A tryptophan on a β-strand, with arginines all around it, was the landmark of this site on the target, a peptidase S24/S26A/S26B/S26C domain-containing protein from Actinomycetes. The strands there mixed nonpolar and basic side chains, and the neighbouring loops were rich in arginine.

The target sequence: MVGRVFRTRVTGHHRGWRAVTVRGPSMSTALSDDDVVLARFGRSARPGDVVLVRWPARPDQLSVKRAVRPEGALWWVEGDNPFGSTDSRTLGPAEVVAVVTRRLWPRPRRL

The binder was an antibody Fv with a heavy chain (HC) and a light chain (LC), which started as: VH: QITLKESGPTLVKPTQTLTLTCTFSGFSMSTEGAVVSWIRQPPGKALEWLALIFSNGFTDNNPSLKSRLTVTKDTSKNQVVLTMTNMDPVDTATYYCARIDDYDTFDYWGQGTLVTVSS VL: DIQMTQSPSSLSTSVGDRVTITCRASQGIDKYLAWYQQKPGKAPKLLIYEASNLQSGVASRFSGSGSGTDFTFTISSLQPEDVATYFCQQYYDDDLTFGQGTKLEIK

Predicted complex (target, then binder):
Amino acid sequence: MVGRVFRTRVTGHHRGWRAVTVRGPSMSTALSDDDVVLARFGRSARPGDVVLVRWPARPDQLSVKRAVRPEGALWWVEGDNPFGSTDSRTLGPAEVVAVVTRRLWPRPRRL
Amino acid sequence: QITLKESGPTLVKPTQTLTLTCTFSGFSMSTEGAVVSWIRQPPGKALEWLALIFSNGFTDNNPSLKSRLTVTKDTSKNQVVLTMTNMDPVDTATYYCARIDDYDTFDYWGQGTLVTVSS
Amino acid sequence: DIQMTQSPSSLSTSVGDRVTITCRASQGIDKYLAWYQQKPGKAPKLLIYEASNLQSGVASRFSGSGSGTDFTFTISSLQPEDVATYFCQQYYDDDLTFGQGTKLEIK
């Protein structure tokens, strides 16, 4: 299972706040399919953050994962769902493009 | 040139619902990444962030105010509307709308409108 | 919520003097702090973002420094038009919070 994020109109290295729709089960139970989250593009990650990432092998696809550790300019990231995540354990380290800080819908919750 | 302006009633009775409109120019809510926020300042007190709305219509509200706040937009009119239910004298404040920029700060503010809540 | 404490609450000083205002966060906020100026009866104006970056169009006598929990705002040489209330704001957390403000007056 590949965890995904509903792609907004922005796919590059943009800054600012965005509301983004989560696709797929990789962040269960922290986030579910169709959750809408607040993403802070251009913000530096810290270990434990929920992040949006771009994979070197899949540059047109953003994924939502948990930041585990920096690896140079990239990050080792993992899905919270052990049964439904394709992440750094398969794809190697990824580029963090945004930090996800809050679920906005269906019920607001700090992440 | 980016400008924002708040409009609505300046006097509201306790328990009534306040509706304020932010009308802006120089940017559009159709632009990816546009964010407009509401902030208030009670007389002599610190500013308090209330809520914000994204270009796609999703909102984020200050949890201390719970479900009292609703923010909507009308993109074609360049307007964002704040609705705040069950007003109380402690809600007396100057209400501002402001834009959040790409660096996550409030780069342009309206002049503010004082709303007094009293019988 | 992250509490922002400003010091002093008011300040009266002379034209040409150096002004220093401090802001302390109740937890680390990295560099995610802004400074605003609000003149009486006017809209707030962004002066500084990311603790030390001067907003476009802002006079060079204004500056900011700090990271983590302790931040400083400085006017290198006070001018008559600088009479205002100055406040800090953190945007590290999604629950945005403001300092209570520092009212600056001229003697």

Numbering runs sequentially along each chain rather than by an antibody scheme, and residues without an HC or LC label belong to the target. All structures were predicted, and each mutation's effect was computed from the modelled interface, with nothing measured.

At the start, HC Leu52, HC Phe54, HC Asp104 and LC Leu96 surrounded that tryptophan, Trp17. Acidic residues from both chains paired with Arg15, Arg40, Arg102 and Arg110. This was the first working design, the best so far, on which mutations were made and against which they were judged.

## HC valine 54 with LC glutamine 92

The first variant changed HC phenylalanine 54 to valine and LC tyrosine 92 to glutamine. It underperformed badly in silico and was dropped. The phenylalanine, in CDR-H2, had lain across Trp17, Arg18, Ala19, Leu38 and Leu104, while the tyrosine, in CDR-L3, had made a backbone hydrogen bond to Arg43. The variant could not be placed reliably on the target. Valine may have suited the strand surface poorly, but the pair did not reveal which mutation was responsible.

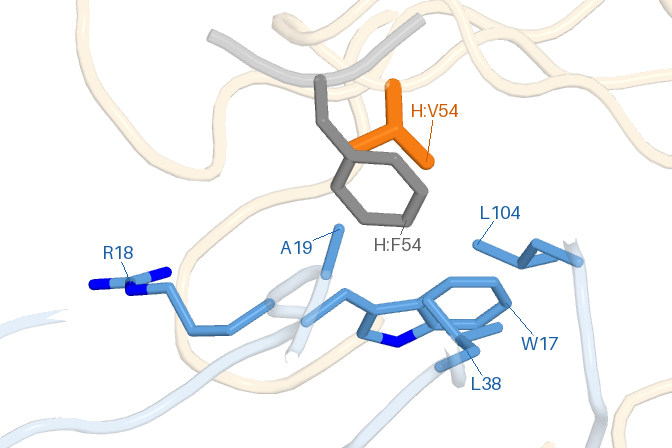
HC phenylalanine 54 to valine, with the old side chain in gray, the new one in orange, and target Trp17, Arg18, Ala19, Leu38 and Leu104 in blue. Each close-up shows one of several predicted models, with close polar atoms joined by dashes; the text goes by what most predictions agree on, which may be fewer bonds.

## LC isoleucine 91

Mutating LC tyrosine 91 to isoleucine left predicted affinity about the same, and the tyrosine stayed. Either residue hydrogen-bonded to Arg40 and Arg43 through the CDR-L3 backbone, which probably explained the tolerance. Elsewhere, HC Asp60 stopped packing against Arg102 and LC Asp93 lost its salt bridge to Arg110, at no evident net cost.

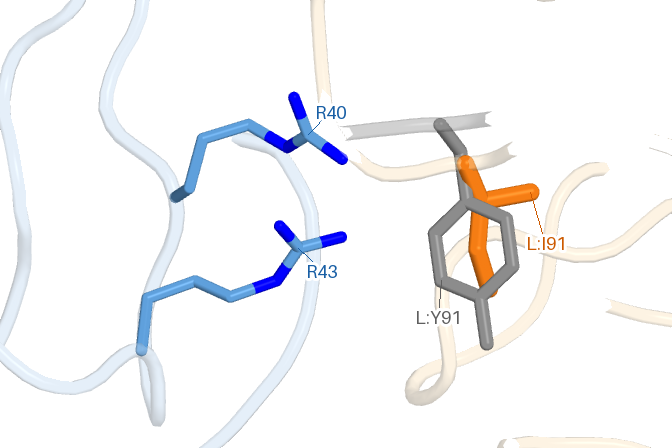
LC tyrosine 91 to isoleucine, beside target Arg40 and Arg43.

## HC arginine 32 with LC glycine 94

HC glutamate 32 to arginine was combined with LC aspartate 94 to glycine. Predicted affinity decreased sharply, and neither was kept. The glutamate, in CDR-H1, had rested against Arg9 and Val10. The aspartate, in CDR-L3, had formed salt bridges with Arg40 and Arg102, hydrogen-bonded to Thr101 and touched Leu38. No dependable model of the new complex emerged. Both mutations made the binder more positive opposite a basic surface, so either could have contributed.

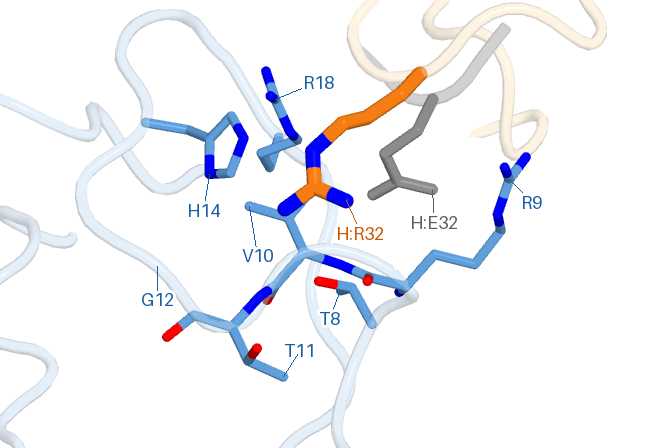
HC glutamate 32 to arginine, laid onto the earlier design's pose near target Thr8, Arg9, Val10, His14 and Arg18.

## HC histidine 54

With HC phenylalanine 54 to histidine as its only mutation, the next variant underperformed by a wide margin in silico and was set aside. Its position on the target was too uncertain to read contacts from. Histidine retained a flat ring, but a smaller and more polar one, presumably a poor partner for the nonpolar surface of Trp17, Ala19, Leu38 and Leu104.

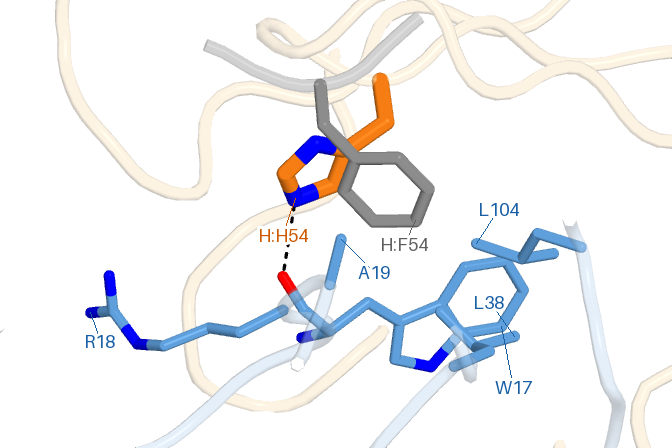
HC phenylalanine 54 to histidine, among target Trp17, Arg18, Ala19, Leu38 and Leu104.

## HC tryptophan 56

Changing HC asparagine 56 to tryptophan caused a large decrease in predicted affinity, so the asparagine remained. From CDR-H2 it had hydrogen-bonded to the backbone of Ala19. An indole may have been too bulky to sit so near the strand, although the variant gave no trustworthy structure in which to check this.

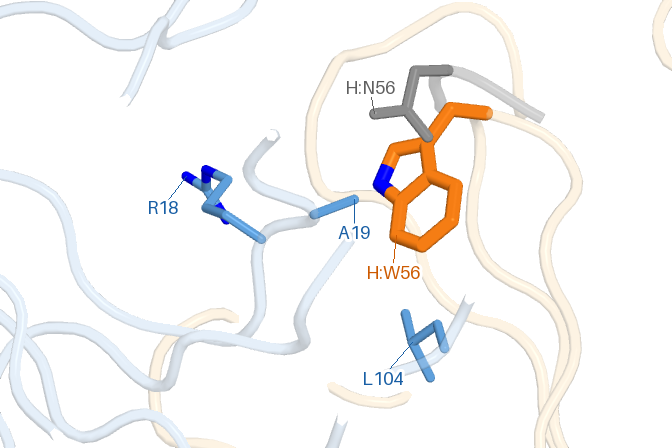
HC asparagine 56 to tryptophan, near target Arg18, Ala19 and Leu104.

## LC serine 93

The variant carrying LC aspartate 93 to serine outperformed the working design in silico and took its place. The aspartate, in CDR-L3, had formed a salt bridge with Arg110, whereas the serine only grazed Arg40. These contacts did not explain the gain, but they suggested that this particular salt bridge was dispensable.

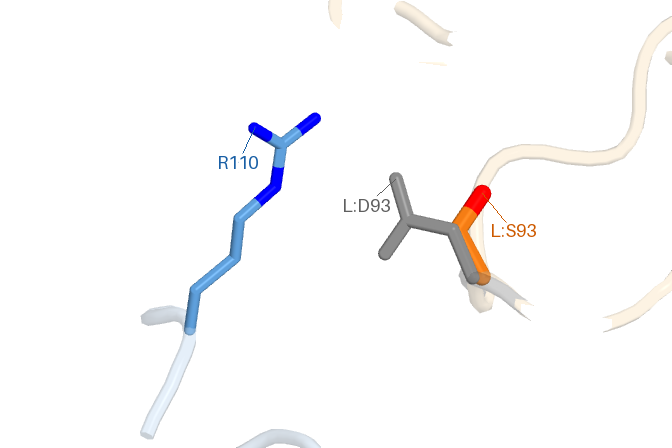
LC aspartate 93 to serine, shown with target Arg110.

## HC threonine 60 with LC threonine 92

HC aspartate 60 to threonine and LC tyrosine 92 to threonine together made no appreciable difference in silico, and neither was carried forward. In CDR-H2, the aspartate had packed against Arg102 and Leu104 and formed a salt bridge with the former, while threonine hardly reached either. LC Thr92 kept the backbone hydrogen bond to Arg43 but lacked the one that the tyrosine had by now made to Arg46. New contacts may have offset these losses, as HC Asp104 paired with Arg43 and LC Asp94 settled against Trp17.

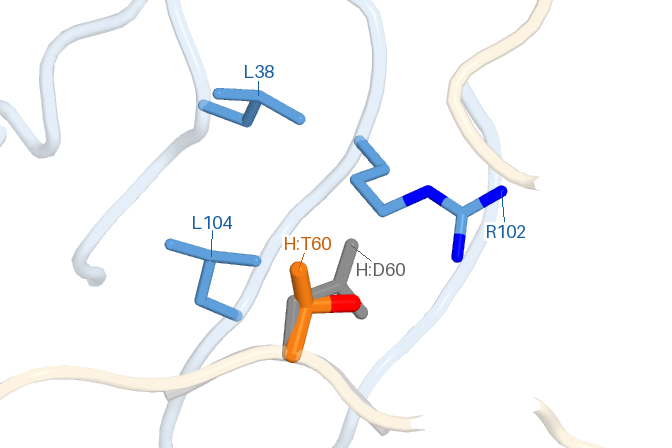
HC aspartate 60 to threonine, beside target Leu38, Arg102 and Leu104.

## HC aspartate 32

Predicted affinity held steady when the mutation was HC glutamate 32 to aspartate, and the glutamate was retained. In this working design it merely brushed Thr8 and Arg18, and the shorter aspartate made no consistent contact. With the charge preserved, there was apparently little to lose.

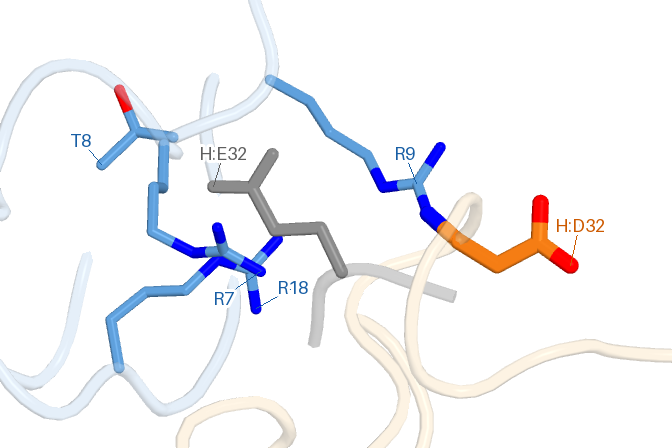
HC glutamate 32 to aspartate, near target Arg7, Thr8, Arg9 and Arg18.

## HC isoleucine 54

Next came HC phenylalanine 54 to isoleucine, which underperformed severely in silico and was discarded. The ring's broad packing from Trp17 across to Leu104 dwindled to glancing contact with Ala19 and Leu38. Contacts gained elsewhere did not compensate: HC Asp104 with Arg43, LC Tyr32 with the Ser44 backbone, and LC Tyr92 with Arg46. Since isoleucine is thoroughly nonpolar, shape seemed to matter here as well as polarity.

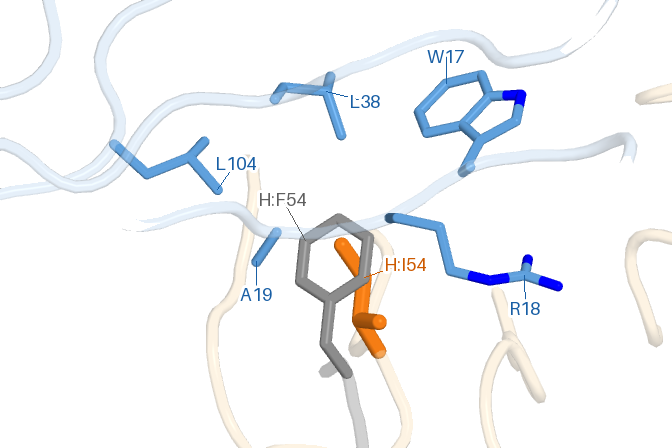
HC phenylalanine 54 to isoleucine, among target Trp17, Arg18, Ala19, Leu38 and Leu104.

## HC valine 60 with LC aspartate 92

This variant paired HC aspartate 60 to valine with LC tyrosine 92 to aspartate. Predicted affinity increased, and both joined LC Ser93 in the working design. LC Asp92 preserved the backbone hydrogen bond to Arg43 and formed salt bridges with Arg43 and Arg46, where the tyrosine had offered only hydrogen bonding. HC Val60 gave up the salt bridge to Arg102 and lay at the very edge of contact with Leu38, Arg102 and Leu104. HC Phe58 also gained packing against Ala19.

As in the double threonine variant, HC Asp104 paired with Arg43 and LC Asp94 met Trp17, so those shifts alone were unlikely to account for the gain. A carboxylate between the loop arginines was a plausible cause, but neither mutation was tested alone.

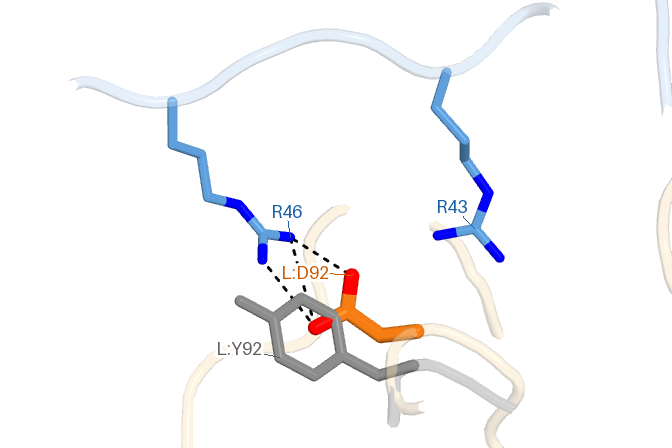
LC tyrosine 92 to aspartate, beside target Arg43 and Arg46.

## HC leucine 54

Mutating HC phenylalanine 54 to leucine gave a variant that outperformed the working design in silico, and it was carried forward. Of the ring's packing partners, leucine kept only Ala19, but the surrounding interface shifted. HC Glu32 packed against Arg18 and formed a salt bridge with it, and HC Val35 came onto Trp17. Meanwhile HC Asn56 and HC Phe58 lost their contacts with Ala19, and HC Asp104 lost its hydrogen bond to the Trp17 backbone.

Like phenylalanine, leucine is nonpolar and unbranched at the β-carbon, whereas valine and isoleucine branch there and histidine is polar. It may have fitted the same space while letting CDR-H1 approach the strand. The other replacements were made on earlier working designs, however, so context could also have contributed.

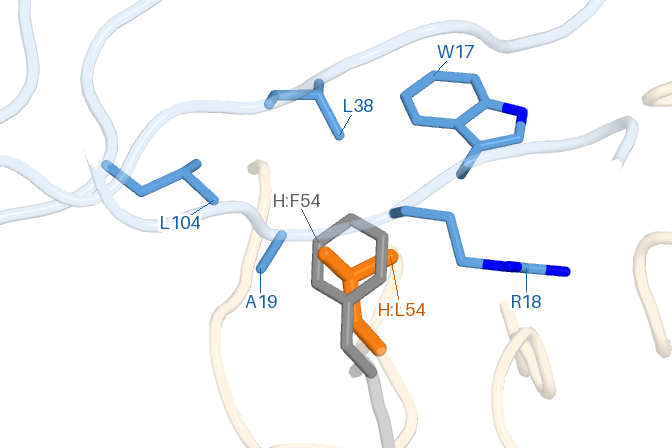
HC phenylalanine 54 to leucine, among target Trp17, Arg18, Ala19, Leu38 and Leu104.

## LC asparagine 94

LC aspartate 94 to asparagine decreased predicted affinity and was not adopted. The aspartate had packed against Trp17, Thr101 and Arg102, with salt bridges to Arg40 and Arg102 and a hydrogen bond to Thr101. Asparagine still touched Trp17 and hydrogen-bonded to Arg40 and Thr101, but the salt bridges were gone. Because the side chains are nearly the same size, the result pointed to the negative charge itself.

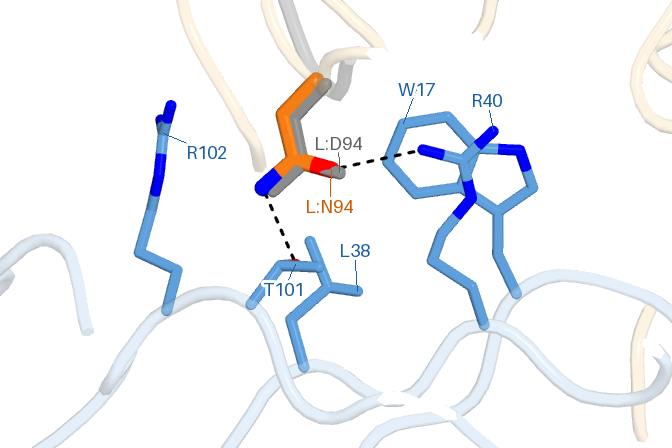
LC aspartate 94 to asparagine, with target Trp17, Leu38, Arg40, Thr101 and Arg102.

## LC aspartate 93

Returning LC serine 93 to aspartate had essentially no effect in silico, and the serine stayed. The salt bridge to Arg110 reappeared in place of the faint contact with Arg40, yet brought no benefit. Serine's earlier advantage did not show here either, so it may have depended on the rest of the interface.

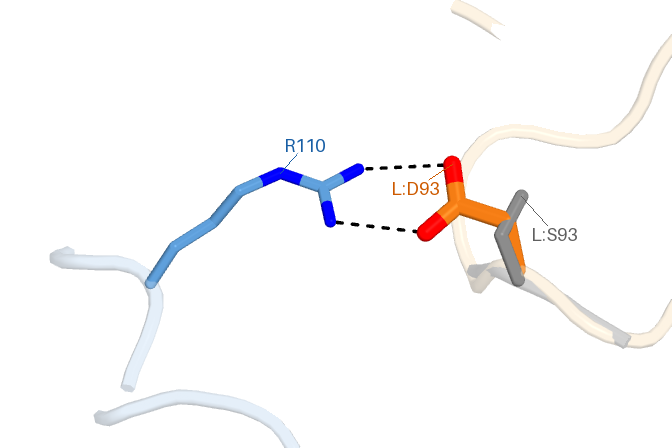
LC serine 93 to aspartate, shown with target Arg110.

## HC isoleucine 35

A variant with HC valine 35 to isoleucine ran level with the working design in silico and did not replace it. Both side chains packed against Trp17 from CDR-H1. There appeared to be room for an extra carbon, but no new partner for it.

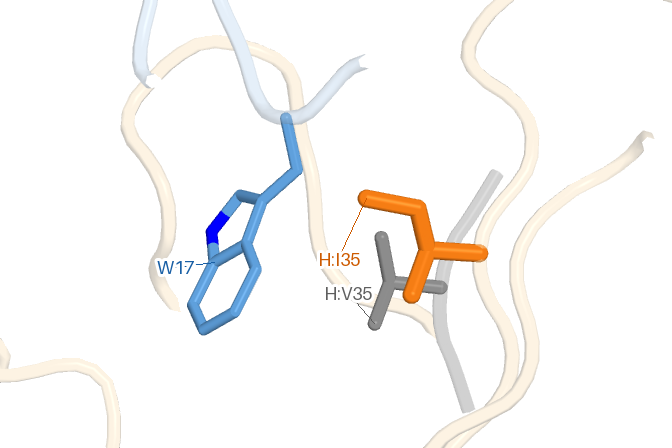
HC valine 35 to isoleucine, beside target Trp17.

## HC isoleucine 35 with HC lysine 59

HC valine 35 to isoleucine was then combined with HC threonine 59 to lysine. Predicted affinity was again about unchanged, and neither was kept. The isoleucine maintained the contact with Trp17, and the lysine in CDR-H2 only skimmed Leu104, as the threonine had. HC Phe58 regained Ala19 while HC Glu32 lost its packing and salt bridge with Arg18, changes that may have cancelled or simply mattered little.

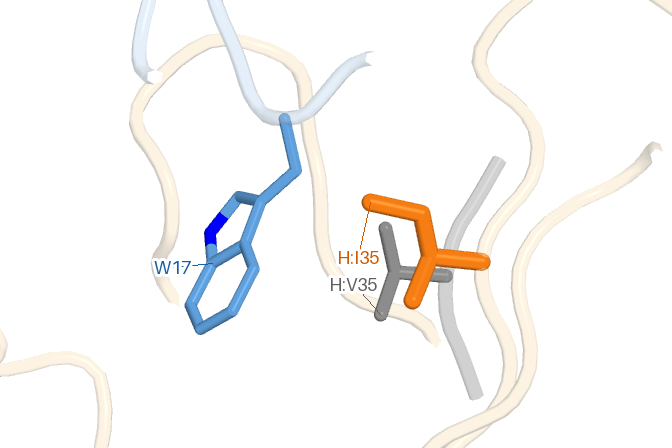
HC valine 35 to isoleucine in the paired variant, beside target Trp17.

## LC phenylalanine 94

After the mutation of LC aspartate 94 to phenylalanine, predicted affinity decreased steeply, and the variant was rejected. The ring lay against Arg102 and Arg110, without the aspartate's salt bridges or its contacts with Trp17 and Thr101. In addition, HC Val35 left Trp17 and LC Asp95 lost its salt bridge to Arg102. Bulk on top of lost charge probably explained why this cost more than asparagine had.

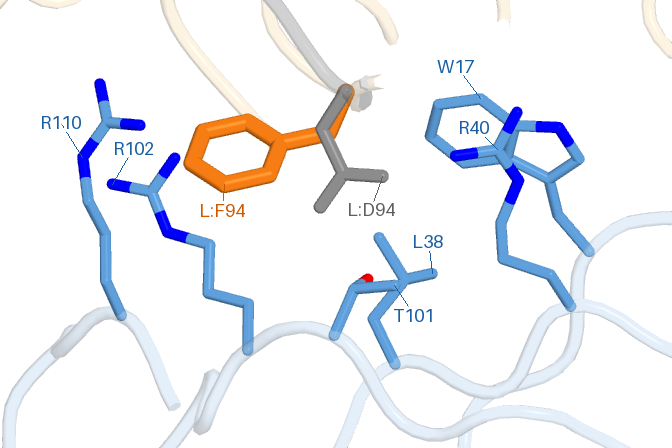
LC aspartate 94 to phenylalanine, with target Trp17, Leu38, Arg40, Thr101, Arg102 and Arg110.

## HC aspartate 32 in a new setting

HC glutamate 32 to aspartate was tried again on the updated working design, and it roughly matched that design in silico, leaving the glutamate in place. Aspartate preserved the packing and salt bridge with Arg18 and added a salt bridge to Arg7. As at LC position 93, an extra ion pair did not translate into higher predicted affinity.

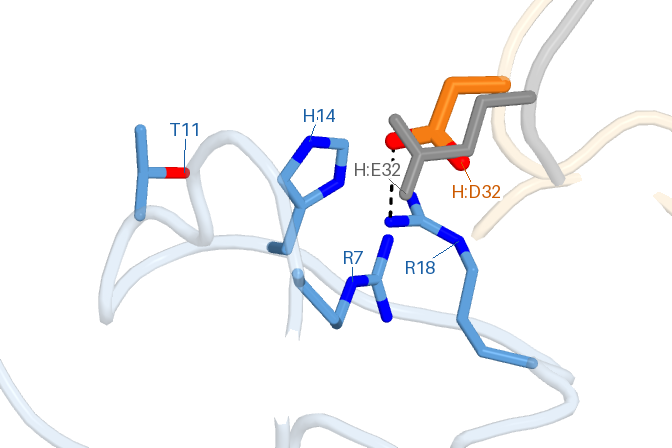
HC glutamate 32 to aspartate, near target Arg7, Thr11, His14 and Arg18.

## The best design

The best design overall carried HC phenylalanine 54 to leucine, HC aspartate 60 to valine, LC tyrosine 92 to aspartate and LC aspartate 93 to serine. It far outperformed the starting design in silico, and its interface was predicted with confidence.

Its sequence: VH: QITLKESGPTLVKPTQTLTLTCTFSGFSMSTEGAVVSWIRQPPGKALEWLALILSNGFTVNNPSLKSRLTVTKDTSKNQVVLTMTNMDPVDTATYYCARIDDYDTFDYWGQGTLVTVSS VL: DIQMTQSPSSLSTSVGDRVTITCRASQGIDKYLAWYQQKPGKAPKLLIYEASNLQSGVASRFSGSGSGTDFTFTISSLQPEDVATYFCQQYDSDDLTFGQGTKLEIK

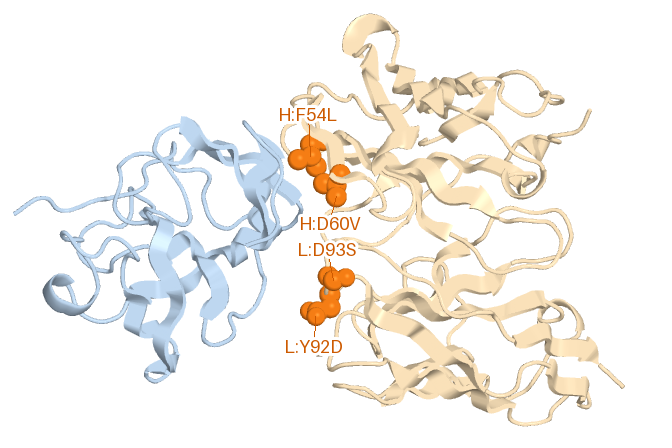
The whole final complex, with the target in pale blue, the binder in pale orange and the side chains that differ from the start as orange spheres.

## What the target wanted

The predictions favored well-placed carboxylates around a nonpolar centre. The clearest case was aspartate at LC 94, between Arg40 and Arg102. LC Asp92 engaged Arg43 and Arg46, although its benefit was seen only together with HC Val60. HC Asp104, LC Glu50 and LC Asp95 also paired with arginines but were never varied. Charge pairing was not rewarded everywhere, since serine did at least as well as aspartate at LC 93. Either acid served at HC 32, and LC 91, which bonded through its backbone, accepted tyrosine or isoleucine.

On the strands, the models favored leucine at HC 54, with phenylalanine next, and accepted valine or isoleucine at HC 35 against Trp17. HC Leu52 on Trp17 and HC Phe58 on Val36, Leu104 and Trp105 supplied further packing and went untested. The choices to avoid were β-branched or polar side chains at HC 54, tryptophan at HC 56, and a neutral residue at LC 94, especially a bulky one.